Scientist: The site on this holo-[acyl-carrier-protein] synthase from Ignavibacteriota mixes oily and aromatic helix surfaces with charges of both signs and a loop offering backbone hydrogen bonds. How can a nanobody satisfy them all?

The target sequence is: MVEGVGIDIIEVSRIQKSIEDYGELFKDKVFTREEKAYCSEKPFPYQHYAARFAAKEAFSKATGTGWNDTFSWQEVEVINEASGKPYLRLRGLALKNVGRKRVFLSLSHSGDYVAAVVVIEG

The starting nanobody is: QVQLVETGGGLVQAGGSLRLSCATSGFELFIDQTGWYRQAPGKERELVASIRILSDPEYADSVKGRFTISRDNAKNTISLEMNSLKPDDTAVYYCNIRQSDSSNKSNWGQGTQVTVSS

This is the structural model for those sequences.
């Protein structure tokens, strides 16, 4: 049974500007070391950073609690399988909030926009 | 160490204005989620306005068009400009910052009283 759905759309250019203006301060607060490594190896890293940002926002919305009491950006990590398929790896309070439920992630991009959808199924 | 100190509360007549200010230290206001909450006597604390990273400010329906949240990263302040005040706006107003690091800690000030008389 679907227990939550979250969607987020973000402009890649807004992520790029944030990274340009705040550098590692922004990146270290939002992304894990593994996410930074993955994104930085890509020819267009900002698109991949934007996708991860959107995925984390979509997850927050899918839980229905928002950011008021549960988890940090670092606890929700986007991982790509060898095929390129993305999924969410959860830690800490984010993991405890979800429990044994299944979490699905889908990413899409068009032009300057990235969209992320998260579905939580009990 | 982190600190949040609210100022600017007081007594005002209906239709009047107040500006609340929250002095902060130990935060990165651009990145951390910031907001104002309020609690009226006998009621639960409710969100008034918030700013999330890379999003437009969000407002409770009851204050839209009347209240404006802003932040000044250089001065480490979060402000709430309140116009067209109504008696129903009477409450203790709290500044809140949720840190985005692994602690995910929500931080609250001690609050400032706003009283709007008829």
């Amino acid at each position: 049974m679907v227990e939550g759905v979250g969607i987020d759309i973000i402009e890649v250019s807004r992520i790029q500007k944030s990274i340009e203006d705040y550098g590692e301060l922004f990146k270290d607060k939002v992304f894990t070391r593994e996410e930074k490594a993955y994104c930085s190896e890509k020819p267009f890293p900002y698109q991949h950073y934007a996708a991860r940002f959107a995925a984390k926002e979509a997850f927050s919305k899918a839980t229905g609690t928002g950011w008021n009491d549960t988890f940090s950006w670092q606890e929700v990590e986007v991982i790509n399988e060898a095929s390129g398929k993305p999924y969410l790896r959860l830690r800490g309070l984010a993991l405890k909030n979800v429990g044994r439920k299944r979490v699905f992630l889908s990413l899409s991009h068009s032009g300057d926009y990235v969209a992320a959808v998260v579905v939580i199924e009990g | 160490q982190v600190q949040l100190v609210e100022t600017g509360g007081g007594l005002v007549q209906a239709g009047g204005s107040l500006r609340l200010s929250c002095a902060t230290s130990g935060f990165e206001l651009f990145i951390d989620q910031t907001g104002w909450y309020r609690q009226a006597p006998g009621k639960e604390r409710e969100l008034v306005a918030s700013i999330r990273i890379l999003s437009d400010p969000e407002y409770a329906d009851s204050v839209k068009g009347r209240f404006t949240i802003s932040r000044d990263n250089a001065k480490n302040t979060i402000s709430l400009e309140m116009n067209s005040l109504k008696p129903d706006d009477t409450a203790v107003y709290y500044c809140n910052i949720r840190q985005s690091d692994s602690s995910n800690k929500s931080n609250w000030g001690q609050g400032t009283q706003v009283t709007v008389s008829s």

Colleague: The structures and outcomes here are all computed, so they forecast binding without measuring it. Numbering is sequential along each chain, not by antibody convention. At the start, the binder's CDR1 lies against target Y22, L25 and F26, CDR2 reaches target R14, F53 and E57, and CDR3 follows the loop around target D69. Each step is compared with the best design so far.

Scientist: What does S100Y+S102Q+N104L do in CDR3?

Colleague: It ranks about the same, so the starting design stays. Binder Y100 rests on target W73, which serine only grazed, while binder Q102 finds no lasting partner. Binder L104 gives up asparagine's hydrogen bond to the target T70 backbone but lies against target D69, T70 and F71. The gains and losses may cancel.

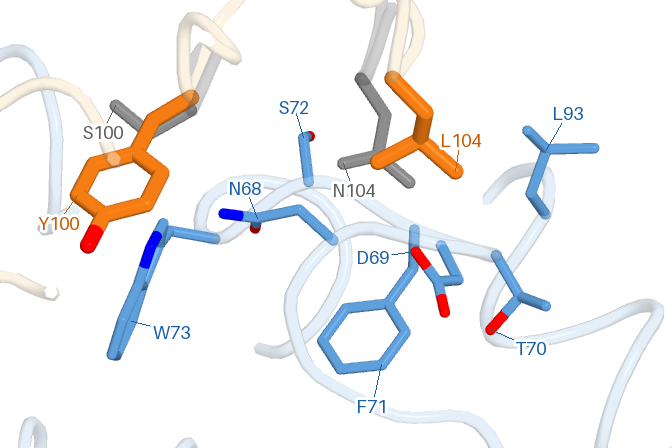
Binder N104L and S100Y near target D69, T70, F71 and W73, with old side chains gray, new ones orange and target residues blue. Only one of the repeated predictions is pictured each time, with dashes for its possible hydrogen bonds; some don't hold up in repeat predictions, and the text doesn't count them.

Scientist: And F30Y+L54K, in CDR1 and CDR2?

Colleague: Predicted affinity decreases sharply, and the pair is dropped. Binder F30 originally touches target S18 and Y22, while binder L54 nestles among target R14, I15, F26 and F53. The variant has no reliable pose. A positive lysine in that oily patch, beside an arginine, is a plausible cause, though the tyrosine could contribute.

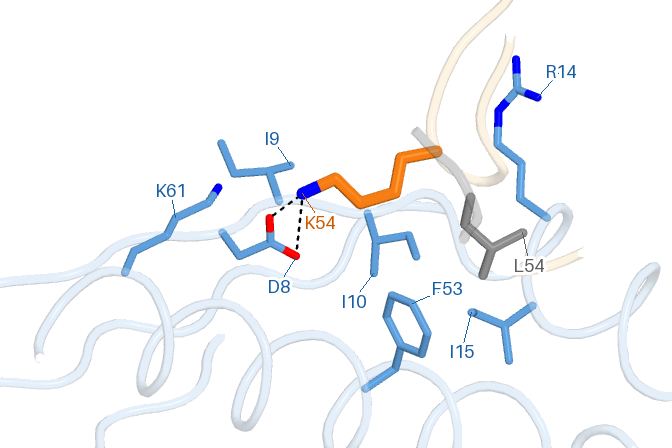
Binder L54K near target I10, R14, I15 and F53.

Scientist: How does L54W+S55N fare in CDR2?

Colleague: It ranks worse and is set aside. Tryptophan keeps binder position 54 hydrophobic but may be too bulky for the space leucine occupies. Asparagine replaces a binder serine that only brushes target R14. With the placement uncertain, neither mutation can be singled out.

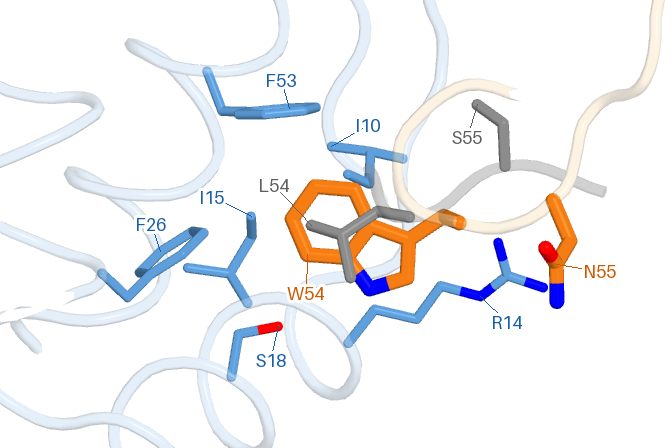
Binder L54W and S55N near target R14, I15, F26 and F53.

Scientist: What about R52Y+L54Y+N104L, across CDR2 and CDR3?

Colleague: The calculation strongly disfavors it, so none is kept. Tyrosine cannot reproduce binder R52's salt bridge with target E57, and at binder position 54 it substitutes a large ring for a compact leucine. No dependable pose emerges. Since N104L is tolerated in the first step, suspicion falls on the tyrosines.

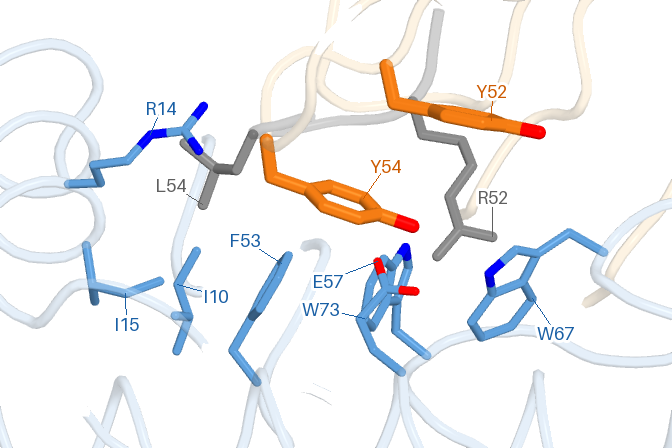
Binder L54Y and R52Y near target R14, F53 and E57, with the variant laid onto the earlier design's pose.

Scientist: What happens with S100G alone, in CDR3?

Colleague: Predicted affinity is essentially unchanged, and the serine stays. Both serine and glycine merely skim target K29, S72 and W73, suggesting that the hydroxyl contributes little. Elsewhere, binder D32 gains a salt bridge with target K29, without lifting the ranking.

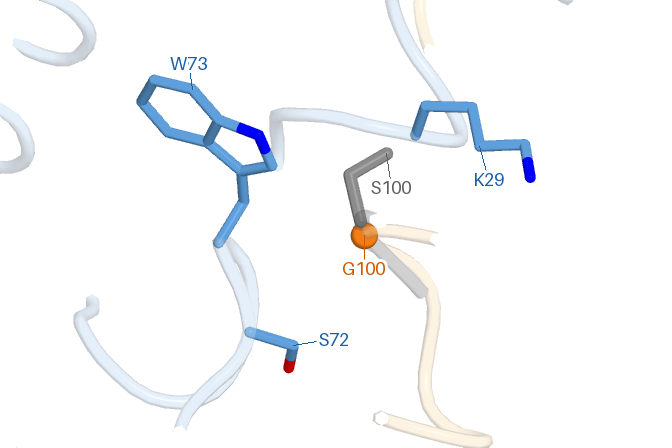
Binder S100G near target K29, S72 and W73.

Scientist: And F30A, in CDR1?

Colleague: The calculation is indifferent, so it is not adopted here. Binder A30 loses the contact with target S18 but still touches target Y22. Binder I31 now reaches that tyrosine too, and binder D32 pairs with target K29. The phenylalanine ring appears dispensable, perhaps because its neighbors compensate.

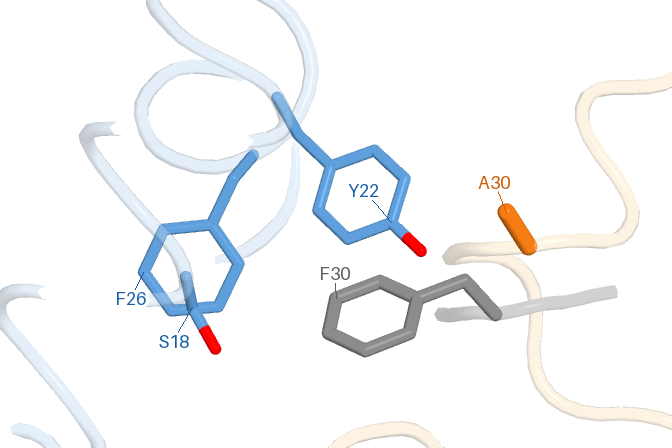
Binder F30A near target S18, Y22 and F26.

Scientist: How does Q33R rank, also in CDR1?

Colleague: About level with the starting design, which remains in place. Binder Q33 leans on target W67. Arginine keeps that contact, reaches target D69 and hydrogen-bonds to the target G66 backbone. The contacts do not explain why these additions bring no benefit.

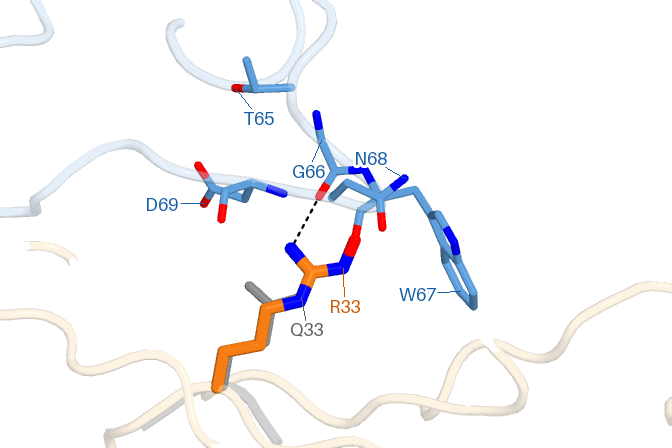
Binder Q33R near target G66, W67 and D69.

Scientist: What comes of I31V+R98T+N104L, in CDR1 and CDR3?

Colleague: Predicted affinity decreases, and the set is discarded. Valine shortens binder I31, which sits against target L25, F26 and K29. Threonine lacks the reach and charge of binder R98, which touches target D69 and hydrogen-bonds to the target N68 backbone. Leucine removes binder N104's side-chain amide. These losses could add up, but the pose is too uncertain to tell.

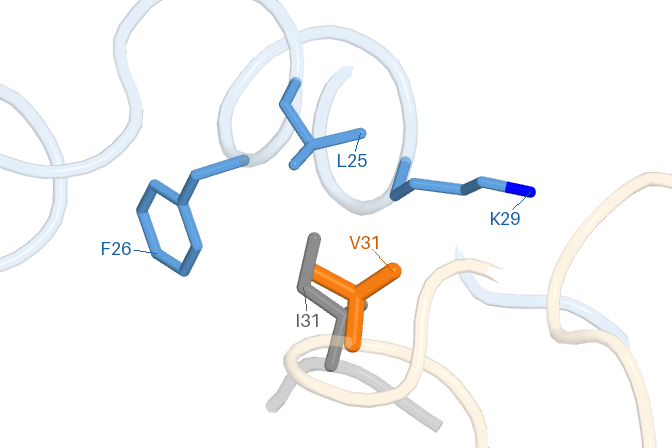
Binder I31V near target L25, F26 and K29.

Scientist: And S100N+S102Y, within CDR3?

Colleague: The ranking hardly moves, so neither is retained. Both binder serines are marginal to the interface. In their place, N100 touches and hydrogen-bonds to target W73, and Y102 rests against target Q74. Such contacts may only repay the cost of displacing water from polar groups.

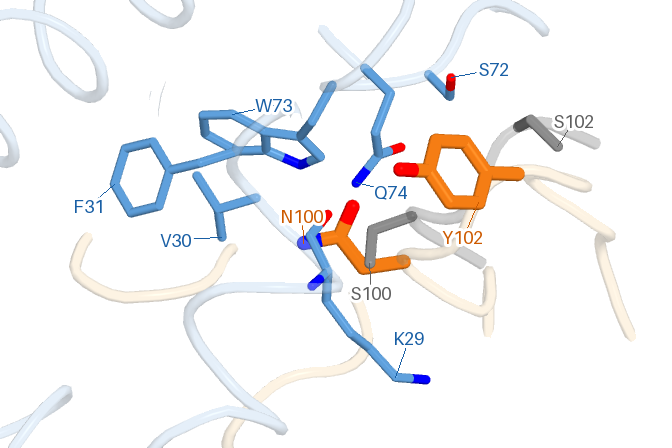
Binder S100N and S102Y near target S72, W73 and Q74.

Scientist: What is the outcome for E28I+F30Q in CDR1?

Colleague: It ranks far worse and goes no further. Binder E28 originally lies against target L25, and binder F30 against target S18 and Y22, but the variant cannot be placed with confidence. Since alanine is tolerated at binder position 30, losing the ring seems an insufficient explanation. A polar amide there, the loss of glutamate, or both could be responsible.

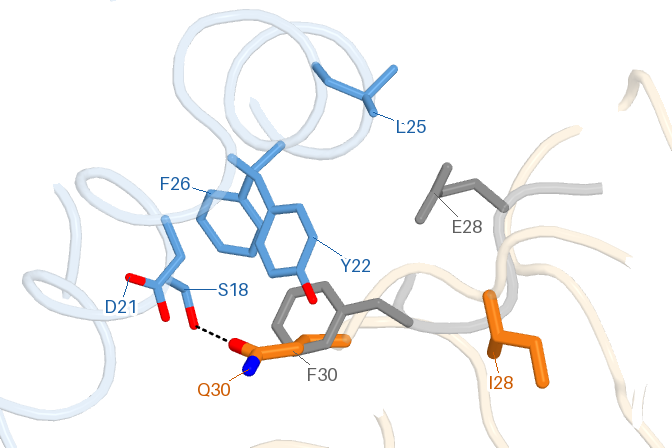
Binder F30Q and E28I near target S18, Y22 and L25.

Scientist: How about F30P+L54Q+S55E, spanning CDR1 and CDR2?

Colleague: Predicted affinity falls steeply, and all are rejected. Proline could distort CDR1 beside target Y22. Glutamine would put a polar group where binder L54 meets target I15, F26 and F53, and glutamate at binder position 55 might repel target E57. Without a trustworthy pose, these remain possibilities.

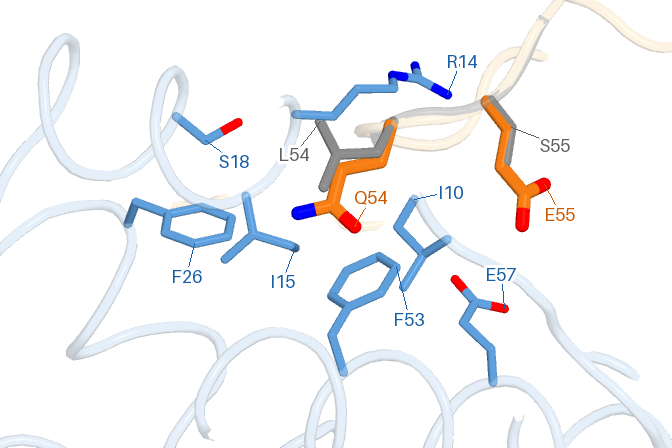
Binder L54Q and S55E near target R14, F26, F53 and E57, with the variant laid onto the earlier design's pose.

Scientist: What does S55P do by itself in CDR2?

Colleague: It is disfavored by the calculation, so serine remains. Binder S55 scarcely meets target R14, yet replacing it leaves no convincing pose. Proline restricts the backbone and removes its NH, which may disturb neighboring binder L54 and its backbone hydrogen bond with target R14. A lightly contacting residue can still matter for loop shape.

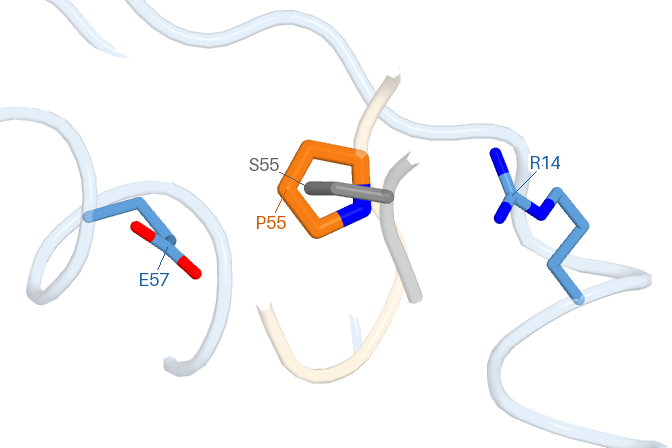
Binder S55P near target R14 and E57.

Scientist: And Q33P+S106R, in CDR1 and CDR3?

Colleague: It ranks much the same and is not carried forward. Binder P33 still touches target W67. Unlike the uninvolved serine, binder R106 forms a salt bridge with target D69 and hydrogen-bonds to the target backbone at N68 and D69. However, binder I53 loses touch with target F53 and W73, and binder F30 with target S18, possibly offsetting those gains.

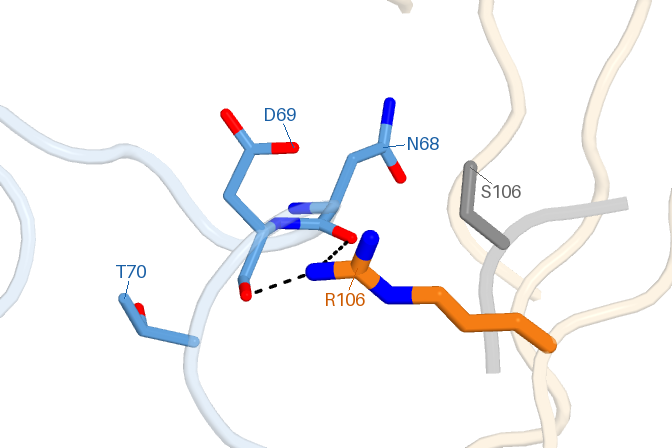
Binder S106R near target N68, D69 and T70.

Scientist: What about I53L in CDR2?

Colleague: It ranks better and becomes the best design so far. Binder L53 keeps isoleucine's contacts with target F26, F53 and W73 and adds target K29. Nearby, binder R52 gains a hydrogen bond to target S60, and binder S55 to target E57, though binder E28 leaves target L25. Leucine branches farther from the backbone, which may seat the loop more comfortably against these aromatic rings.

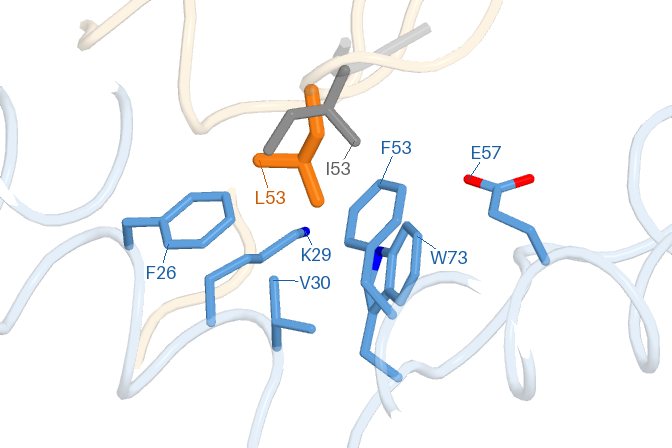
Binder I53L near target F26, K29, F53 and W73.

Scientist: From there, what does R52G+L53I do in CDR2?

Colleague: Predicted affinity decreases greatly, so the I53L design stands. Glycine removes binder R52's salt bridge with target E57, hydrogen bond to target S60 and contact with target W73, and no credible pose remains. L53I undoes the previous gain, but the starting design holds its pose with isoleucine, so losing arginine probably does much of the damage.

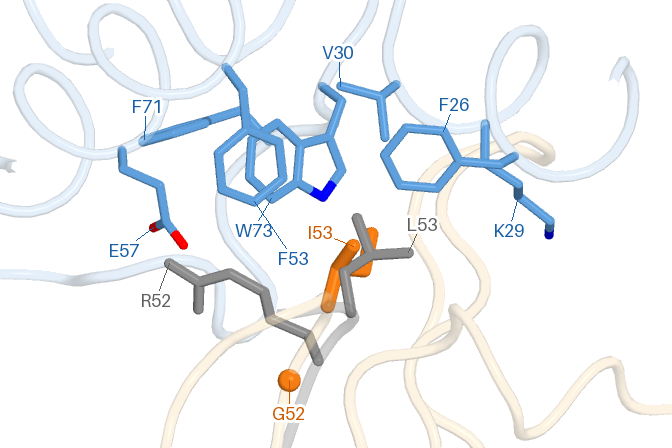
Binder L53I and R52G near target F26, F53, E57 and W73.

Scientist: How does I31L+S100K fare, in CDR1 and CDR3?

Colleague: The calculation strongly favors it, and both mutations join I53L. Binder L31 touches the same target residues as isoleucine: Y22, L25, F26 and K29. Binder K100 trades serine's hydrogen bond to target K29 for a salt bridge with target D69 and a hydrogen bond to the target F71 backbone. It also lies against target W73, and their backbones hydrogen-bond.

Elsewhere, binder R98 pairs with target D69 and binder D101 with target K29, while a few contacts lapse, including binder R52's with target S60. Lysine's length and charge could explain why tyrosine, glycine and asparagine bring no similar gain, but a better-fitting leucine may share the credit.

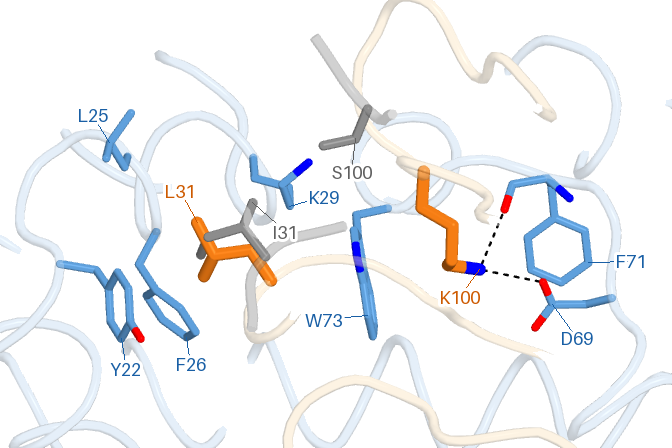
Binder I31L and S100K near target L25, F26, K29, D69, F71 and W73.

Scientist: And F30A+Q99D+D101G, in those same loops?

Colleague: Predicted affinity increases, and all are kept. Binder A30 preserves the contact with target Y22. Binder D99 forms a salt bridge with target K29, which glutamine only brushed, while G101 gives up aspartate's bridge to that lysine. Binder K100 loses its bond to the target F71 backbone, and binder L54 its contact with target I10. The relocated charge may be better placed, or glycine may ease the turn, but neither is tested alone.

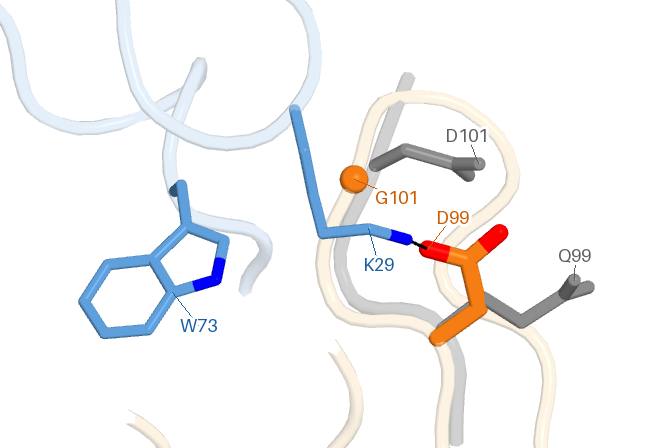
Binder D101G and Q99D near target K29 and W73.

Scientist: Which design is best overall?

Colleague: The one carrying F30A+I31L+I53L+Q99D+S100K+D101G. It ranks far better than the start, with a confidently predicted interface.

Its sequence is: QVQLVETGGGLVQAGGSLRLSCATSGFELALDQTGWYRQAPGKERELVASIRLLSDPEYADSVKGRFTISRDNAKNTISLEMNSLKPDDTAVYYCNIRDKGSSNKSNWGQGTQVTVSS

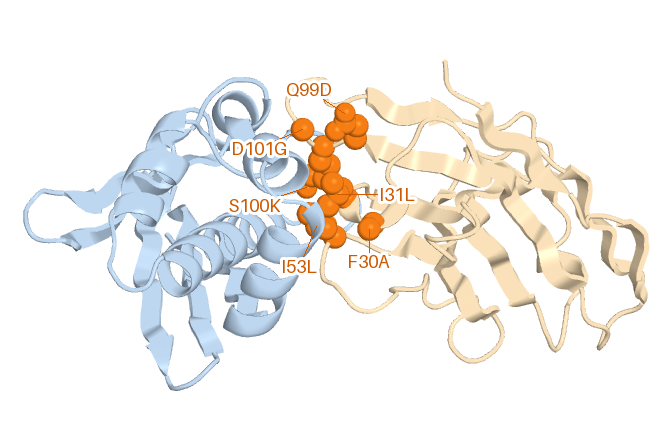
The whole final complex, with the target pale blue, the binder pale orange and side chains that differ from the start as orange spheres.

Scientist: So what does this target want from a binder?

Colleague: The predictions favor a hydrophobic center bordered by matched charges. Leucines at binder positions 31, 53 and 54 cover the patch formed by target Y22, L25, F26, F53 and W73, and alanine suffices at binder position 30. Around them, binder R52 meets target E57, binder R98 and K100 meet target D69, and binder D32 and D99 meet target K29. CDR3 also hydrogen-bonds along the target loop's backbone.

The predictions argue against proline at binder position 55. They also caution against removing binder R52 or replacing binder L54 with polar, charged or bulky residues, although those mutations appear only in combinations. Extra contacts from binder positions 33, 102, 104 and 106 bring no clear predicted gain in the variants tried, so the fit of the leucines and the placement of the charges appear to matter more.